Client: The target is apolipoprotein M from Percomorphaceae, with this sequence: MFEKALHSFLSLYGLLYQIIYPCTFPEQLPANTVNRQQYLGQWYFQAAVSHKVADIQKFKAMDNMLFIIEEKANDTLQLTGHLRVGDTCMNHTWTYHIHPEKEDLELEGKPKRRNLLWRGTWANCANCIIFQEVEPPLKETDTEDSLNRFMLYCKAS

The starting design is a 71-residue minibinder: RFRRRRDRRDREVIRRFLAEIFPLDVEEDGDKLVASLSGGRHVVVVGVDDEEEAEAVARFIRFILSLARRR

Modelled complex:
């Protein structure tokens, strides 16, 4: 298969597929109603978007970004990240709580942070999830959130 | 990382795909890609092993851009 033909096919296929079999726009998954089995397991970090250059520099410096999500209790998820910074391998653990009256995940130690999950019915993309973190402006006179970043995670095939 | 890496071909496919979709330059930084988006936002792509993952990244970026248009 010629390289030019392959690239043209992939571009055209993606556009036509969205028209004929539309990939639904990602929708927020309310943490209090979603089937947790969809989150459990092993996820690879693929991409991020942030308005902070410092976030981008941190993601660029990290290698082997593998995350494991486990259920520790009925309302508690533990996310363990396995990452490499320089020559050092590190593990870091985050604890999220699910509250029956809230659609956001609560991160232990970060009460101002809203943690949102997004997933759509994407053809050939159903094994990916989007995680969003939002924190309010630092000053009441500011209109921009102090944190608003999105991260793409996909399960190993 | 425990997942398998493919090769430079997969990064090249992502770079070309991003360049076709976005008016902004896509910059390669080692095996990672960085680009600027509207509204002062930046994207980094760190791990893609095959075409399915490249498509997922492209759809992720389209989702982000569509959120900006809805404001």
């Amino acid at each position: 298969m010629f390289e030019k033909a392959l690239h043209s096919f992939l571009s055209l296929y993606g556009l036509l597929y969205q028209i004929i079999y539309p990939c639904t726009f990602p929708e927020q998954l309310p943490a209090n109603t979603v089937n947790r089995q969809q989150y459990l397991g092993q996820w690879y970090f693929q991409a991020a978007v942030s308005h902070k250059v410092a976030d981008i520099q941190k993601f660029k410096a990290m290698d082997n970004m593998l995350f494991i999500i486990e259920e520790k209790a009925n309302d508690t998820l533990q996310l363990t990240g396995h990452l490499r910074v320089g020559d050092t391998c590190m593990n870091h653990t985050w604890t999220y709580h699910i509250h029956p009256e809230k659609e956001d995940l609560e991160l232990e130690g970060k009460p101002k942070r809203r943690n949102l999950l997004w997933r759509g019915t994407w053809a050939n993309c159903a094994n990916c999830i989007i995680f969003q973190e939002v924190e309010p402006p630092l000053k009441e006179t500011d209109t921009e959130d102090s944190l608003n970043r999105f991260m793409l995670y996909c399960k190993a095939s | 990382r425990f997942r398998r890496r493919r090769d430079r071909r997969d990064r090249e496919v992502i770079r070309r795909f991003l360049a076709e979709i976005f008016p902004l330059d896509v910059e390669e930084d080692g095996d990672k890609l960085v680009a600027s988006l509207s509204g002062g936002r930046h994207v980094v792509v760190v791990g893609v092993d095959d075409e399915e993952e490249a498509e997922a990244v492209a759809r992720f970026i389209r989702f982000i851009l569509s959120l900006a248009r809805r404001r």

Consultant: Every structure and binding outcome here is a computed prediction, with no measurement behind it.

Client: What happens on changing the binder's arginine 59 to glutamate?

Consultant: Predicted binding stays about the same, so the starting design remains the incumbent. Arg59, in the binder's second helix, rests against the target's Cys23 and Cys125, whereas glutamate meets its Trp122. Since reversing the charge matters so little, a positive side chain seems unnecessary here.

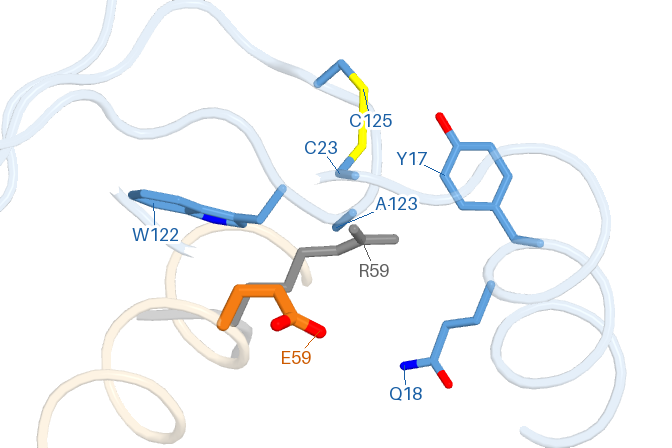
Arginine 59 to glutamate near target Cys23, Trp122 and Cys125, with the old side chain gray, the new one orange and target residues blue. Dashes in these pictures mark polar contacts in a single prediction; the text goes by what most predictions agree on, which may be fewer bonds.

Client: How about arginine 1 to proline, histidine 42 to asparagine and glutamate 52 to lysine?

Consultant: This mutant is predicted to leave binding unchanged. In the binder's third strand, Asn42 loses histidine's contact with target Val53 but keeps the backbone hydrogen bond to Ser50, which needs no particular side chain. Binder Pro1 reaches target Tyr44 and Leu66, while Lys52 only grazes the target.

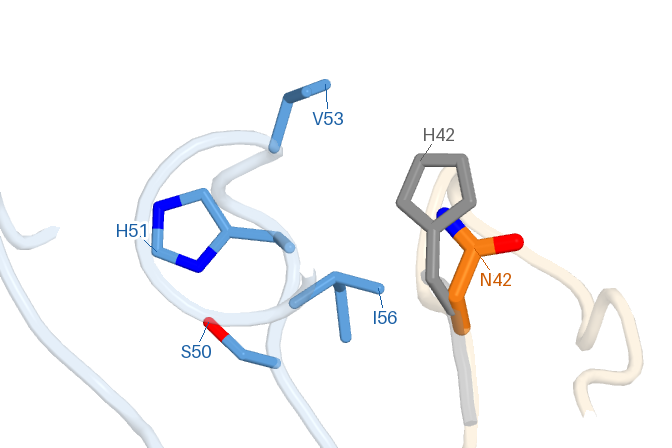
Histidine 42 to asparagine, beside target Ser50, His51, Val53 and Ile56.

Client: And arginine 59 to methionine?

Consultant: No real change in binding is predicted. Like glutamate, methionine trades the target's Cys23 and Cys125 for its Trp122. Positive, negative and nonpolar side chains thus fare alike at this position.

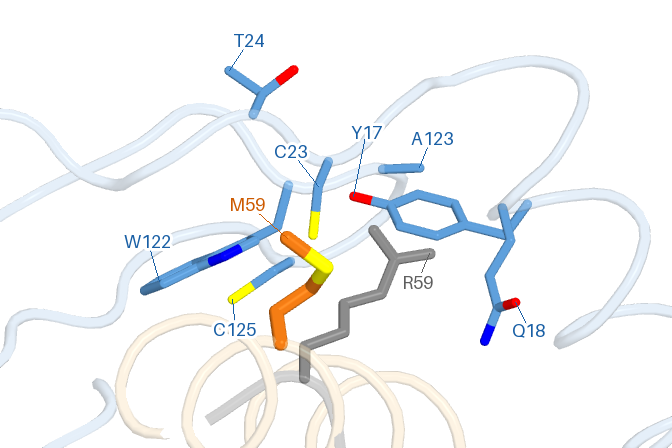
Arginine 59 to methionine, with target Cys23, Trp122 and Cys125 nearby.

Client: What of phenylalanine 2 to tyrosine, arginine 3 to lysine and glutamate 53 to lysine?

Consultant: Binding is expected to hold level. Binder positions 2 and 3 let go of target Leu66 and Tyr44, and Lys53 merely brushes the target's Gln46 and C-terminal end. The binder's N-terminal loop can apparently give up these contacts at little cost.

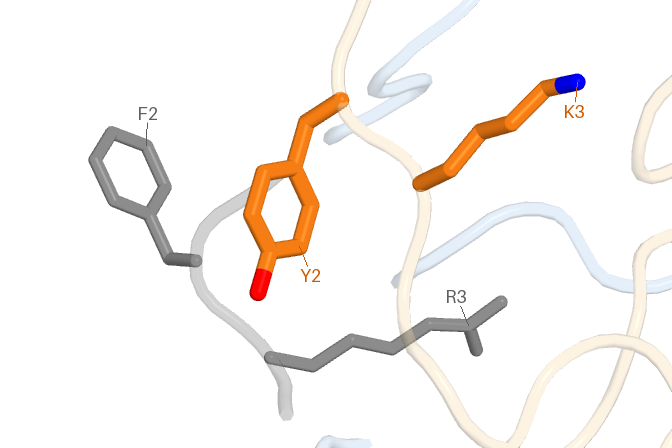
Phenylalanine 2 to tyrosine and arginine 3 to lysine, with the old binder laid onto the new pose and no target residue close enough to draw.

Client: Suppose phenylalanine 2 to tyrosine comes with valine 46 to leucine and glutamate 51 to aspartate.

Consultant: That combination matches the incumbent in predicted binding. Binder Tyr2 now lies against target Asn64, Arg84 and Cys89. Leu46, in the loop after the binder's third strand, keeps the backbone bond to target Gln46 and extends to Ala47 and Met62, while binder Asp51 stays clear. Touching more residues does not automatically help.

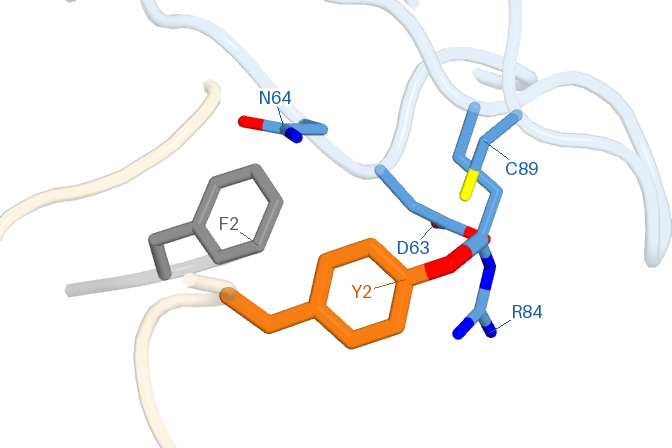
Phenylalanine 2 to tyrosine near target Asn64, Arg84 and Cys89, with the old binder laid onto the new pose.

Client: What does alanine 56 to methionine do?

Consultant: It has no appreciable effect on predicted binding. From the second helix, methionine settles against target Cys128 and Cys154, which alanine hardly reaches. Losses elsewhere, including the backbone bond from binder Gly47 to target Gln46, may offset that gain.

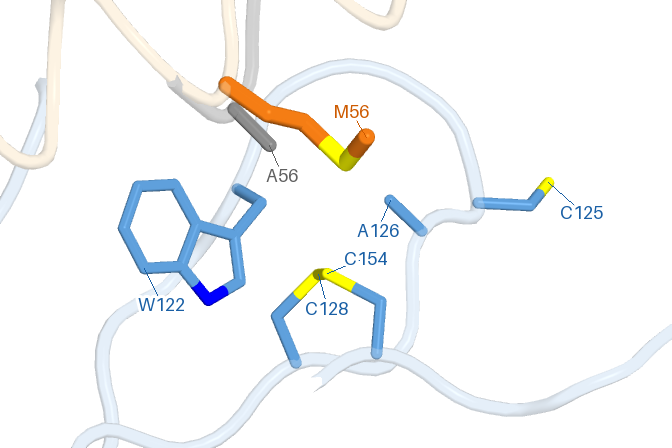
Alanine 56 to methionine, facing target Cys125, Cys128 and Cys154.

Client: And leucine 67 to proline?

Consultant: Computed binding is much the same. Leucine's contact with target Phe150 disappears, and binder Phe63 and Arg70 come away from target Phe25. Proline usually disrupts a helix, but this near the chain's end it may spare the main interface.

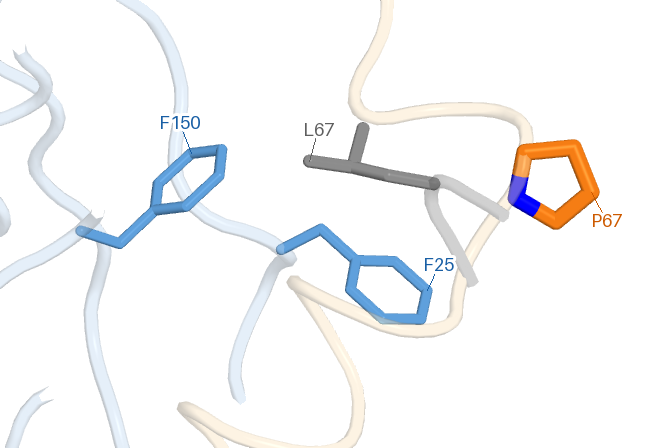
Leucine 67 to proline, shown with target Phe25 and Phe150.

Client: How does isoleucine 64 to glutamine fare?

Consultant: The substitution is predicted to boost binding, and this mutant becomes the incumbent. Both side chains reach from the second helix to target Val49 and Phe150. Elsewhere, binder Arg41 gains contact with target Ser50, and binder Val44 with target Lys60. An unbranched, flexible glutamine may let the third strand settle better, though the contacts at position 64 do not themselves explain the gain.

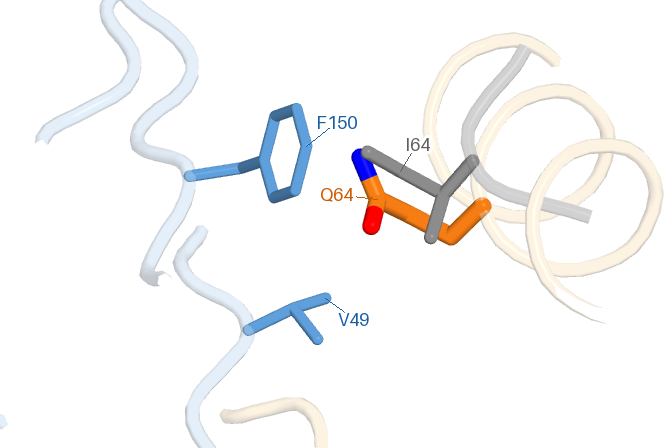
Isoleucine 64 to glutamine, next to target Val49 and Phe150.

Client: With Gln64 in the binder, what about aspartate 29 to serine?

Consultant: Predicted binding holds steady. Asp29, in the binder's first strand, forms a salt bridge with target Lys60. Serine still touches that lysine but cannot pair with its charge, which suggests the bridge contributes little.

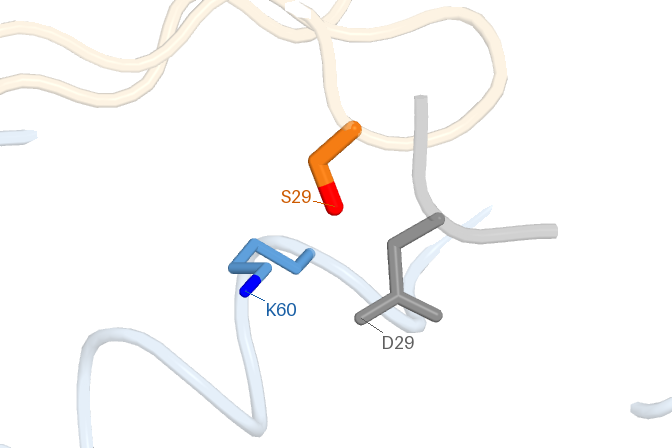
Aspartate 29 to serine, alongside target Lys60.

Client: What follows from arginine 41 to tyrosine, valine 43 to leucine and glutamate 55 to methionine?

Consultant: Together they are predicted to boost binding, and all three join Gln64 in the incumbent. On the binder's third strand, Tyr41 keeps arginine's contacts with target Val49, Ser50 and His51 and adds a hydrogen bond to Asn148. Binder Leu43 stays against target Val49. In the binder's second helix, Glu55 scarcely meets the target, whereas Met55 lies against the target's Tyr13 and Tyr17, whose aromatic rings suit a flexible nonpolar chain. The pose also shifts, and no single substitution can take the credit.

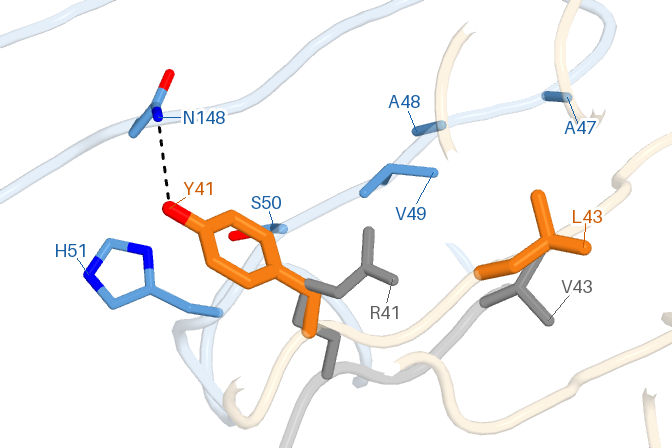
Arginine 41 to tyrosine and valine 43 to leucine, with target Val49, Ser50, His51 and Asn148.

Client: What about glycine 47 to arginine on that background?

Consultant: Binding is predicted to be essentially unaltered. This binder loop residue retains its backbone bond to target Gln46, and the new side chain leans on Tyr44 and Gln46. Salt bridges rearrange too, with binder Glu28 replacing Asp29 as the partner of target Lys60, to no net benefit.

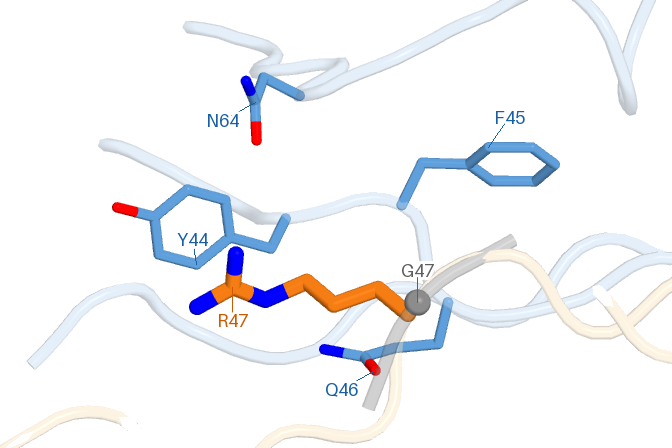
Glycine 47 to arginine, near target Tyr44, Phe45, Gln46 and Asn64.

Client: And phenylalanine 60 to tyrosine?

Consultant: The mutant ties with the incumbent in predicted binding. Phe60, in the binder's second helix, nestles among the target's Ala47, Ala48, Val49, Ile130, Phe150 and Leu152. Tyrosine preserves all this and hydrogen bonds to the backbone of target Val49 and Phe150. Those bonds may only repay the cost of taking its hydroxyl out of water.

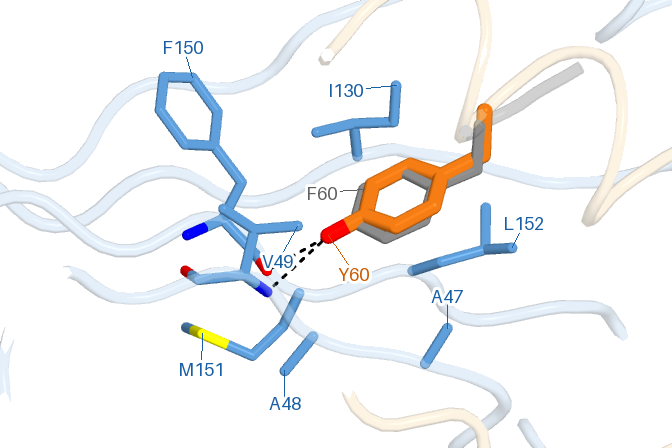
Phenylalanine 60 to tyrosine, among target Ala47, Val49, Ile130, Phe150 and Leu152.

Client: How about aspartate 50 to asparagine?

Consultant: It is neutral for predicted binding. Neither side chain makes lasting contact with the target from this binder loop, so removing the charge presumably has little to disturb.

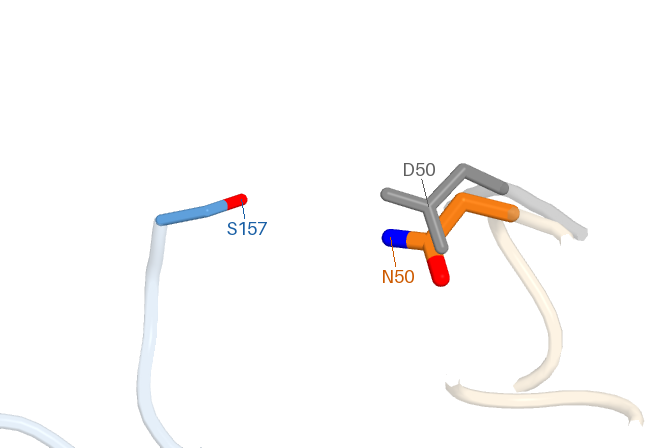
Aspartate 50 to asparagine, shown with target Ser157.

Client: What does arginine 59 to glutamine give?

Consultant: Expected binding hardly moves. In the incumbent, Arg59 touches target Tyr17, Trp122 and Cys125, while glutamine touches Thr121 and Trp122. The position seems as tolerant as it is in the starting design.

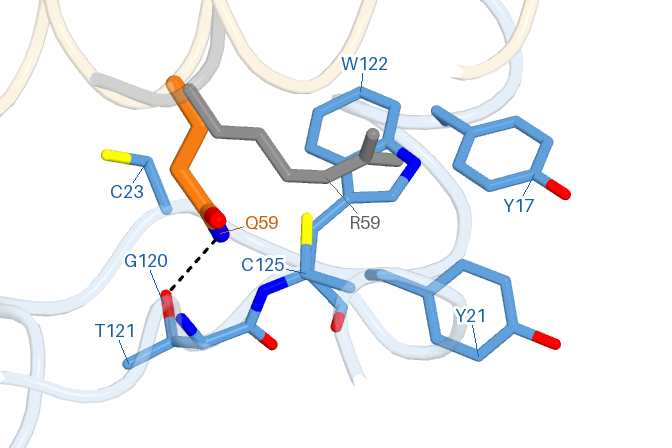
Arginine 59 to glutamine, near target Tyr17, Thr121, Trp122 and Cys125.

Client: Take arginine 16 to tyrosine, glutamate 52 to arginine and phenylalanine 60 to tryptophan.

Consultant: This mutant is predicted to diminish binding sharply, so the incumbent stays. Binder Trp60 keeps phenylalanine's neighbours and adds target Trp122, but binder Phe63 leaves target Trp118, and binder Glu53 loses its hydrogen bond to target Gln46. Binder positions 16 and 52 have little target contact before or after. Tryptophan may be too bulky to fit without displacing nearby residues, although no mutant isolates it.

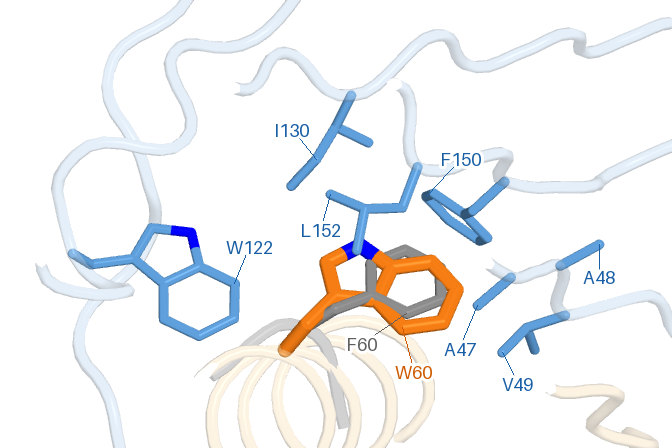
Phenylalanine 60 to tryptophan, amid target Val49, Trp122, Ile130, Phe150 and Leu152.

Client: And serine 66 to alanine?

Consultant: Predicted binding is about equal to the incumbent's. Ser66, late in the binder's second helix, rests on target Phe25, which alanine only skims. Neither that contact nor the hydroxyl appears essential.

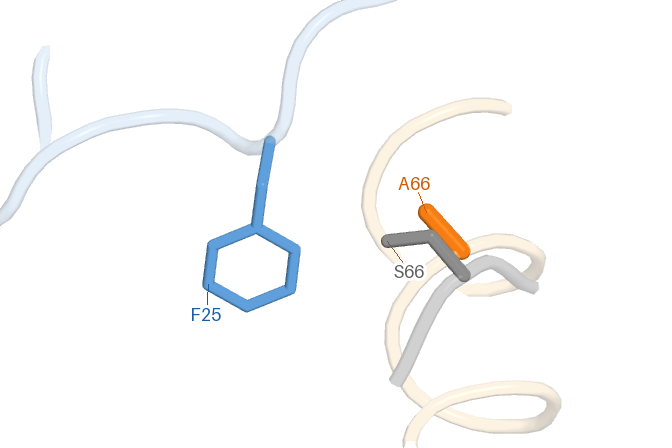
Serine 66 to alanine, beside target Phe25.

Client: What if arginine 4 to glutamate, glycine 47 to arginine and valine 57 to isoleucine come together?

Consultant: They are predicted to leave binding where it is. Binder Arg47 again meets target Tyr44 and Gln46 with its backbone bond intact. Binder position 4 remains out of steady contact, and isoleucine at 57, like valine, only just reaches target Gln46 and Leu152.

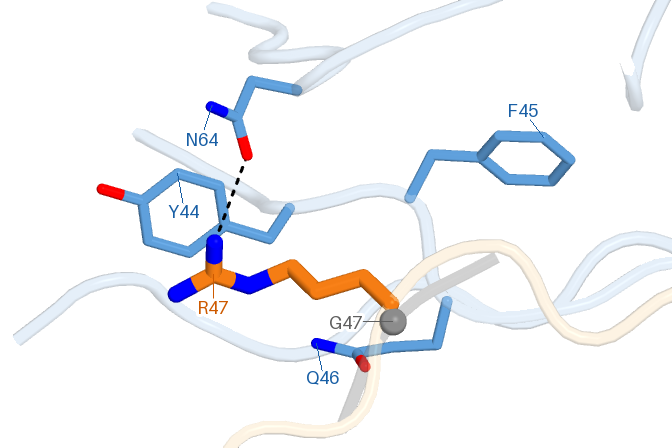
Glycine 47 to arginine, with target Tyr44, Phe45, Gln46 and Asn64 around it.

Client: How about phenylalanine 17 to glycine, leucine 43 to alanine and methionine 55 to phenylalanine?

Consultant: These substitutions are predicted to diminish binding greatly, and none is kept. Glycine strips from the binder's first helix the ring that covers target Leu10 and Gly14, and may also loosen that helix. Binder Ala43 falls almost short of target Val49, and Phe55 does not maintain methionine's contacts with target Tyr13 and Tyr17. Lost nonpolar packing is the likely cause, but each substitution's share is unknown.

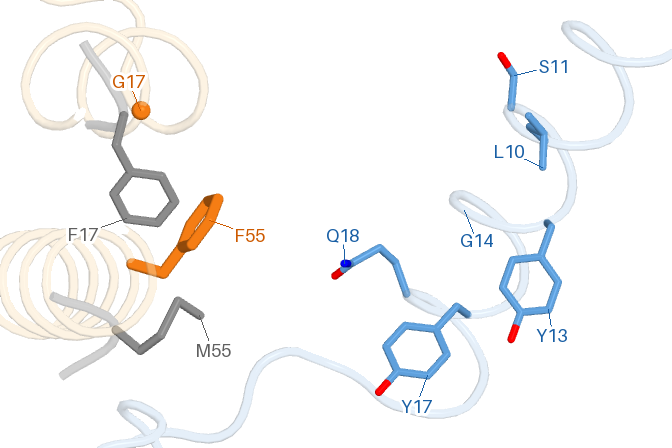
Methionine 55 to phenylalanine and phenylalanine 17 to glycine, with target Leu10, Tyr13, Gly14 and Tyr17.

Client: Which design comes out best overall?

Consultant: It carries isoleucine 64 to glutamine, arginine 41 to tyrosine, valine 43 to leucine and glutamate 55 to methionine, which together are predicted to boost binding greatly over the start. Its sequence is: RFRRRRDRRDREVIRRFLAEIFPLDVEEDGDKLVASLSGGYHLVVVGVDDEEEAMAVARFIRFQLSLARRR

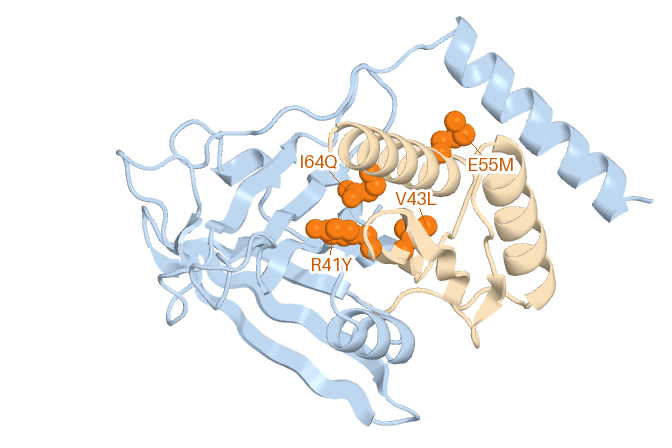
The whole final complex, with the target pale blue, the binder pale orange and side chains that differ from the start as orange spheres.

Client: So what does this target want from a binder?

Consultant: The predictions favor a strand and adjoining loop that pair with the target's backbone, joining binder positions 42, 44, 46 and 47 to target Ser50, Ala48 and Gln46. Beside them, binder Phe60 and Phe63 cover the nonpolar surface around target Ile130 and Phe150, and tyrosine serves equally at 60. Glutamine is preferred to isoleucine at 64, the only gain traced to a single substitution. Binder Tyr41, Leu43 and Met55 are favored as a group, supplying a hydrogen-bonding ring, nonpolar cover for target Val49 and a flexible chain against the target's helix, which binder Phe17 also touches.

The predictions disfavor tryptophan at 60, and small residues at 17 and 43 alongside phenylalanine at 55, though both warnings come from combined substitutions. They show little reward for varying binder position 59 or adding loop contacts, so the priority they suggest is to preserve the backbone pairing and surround it with side chains sized to fit.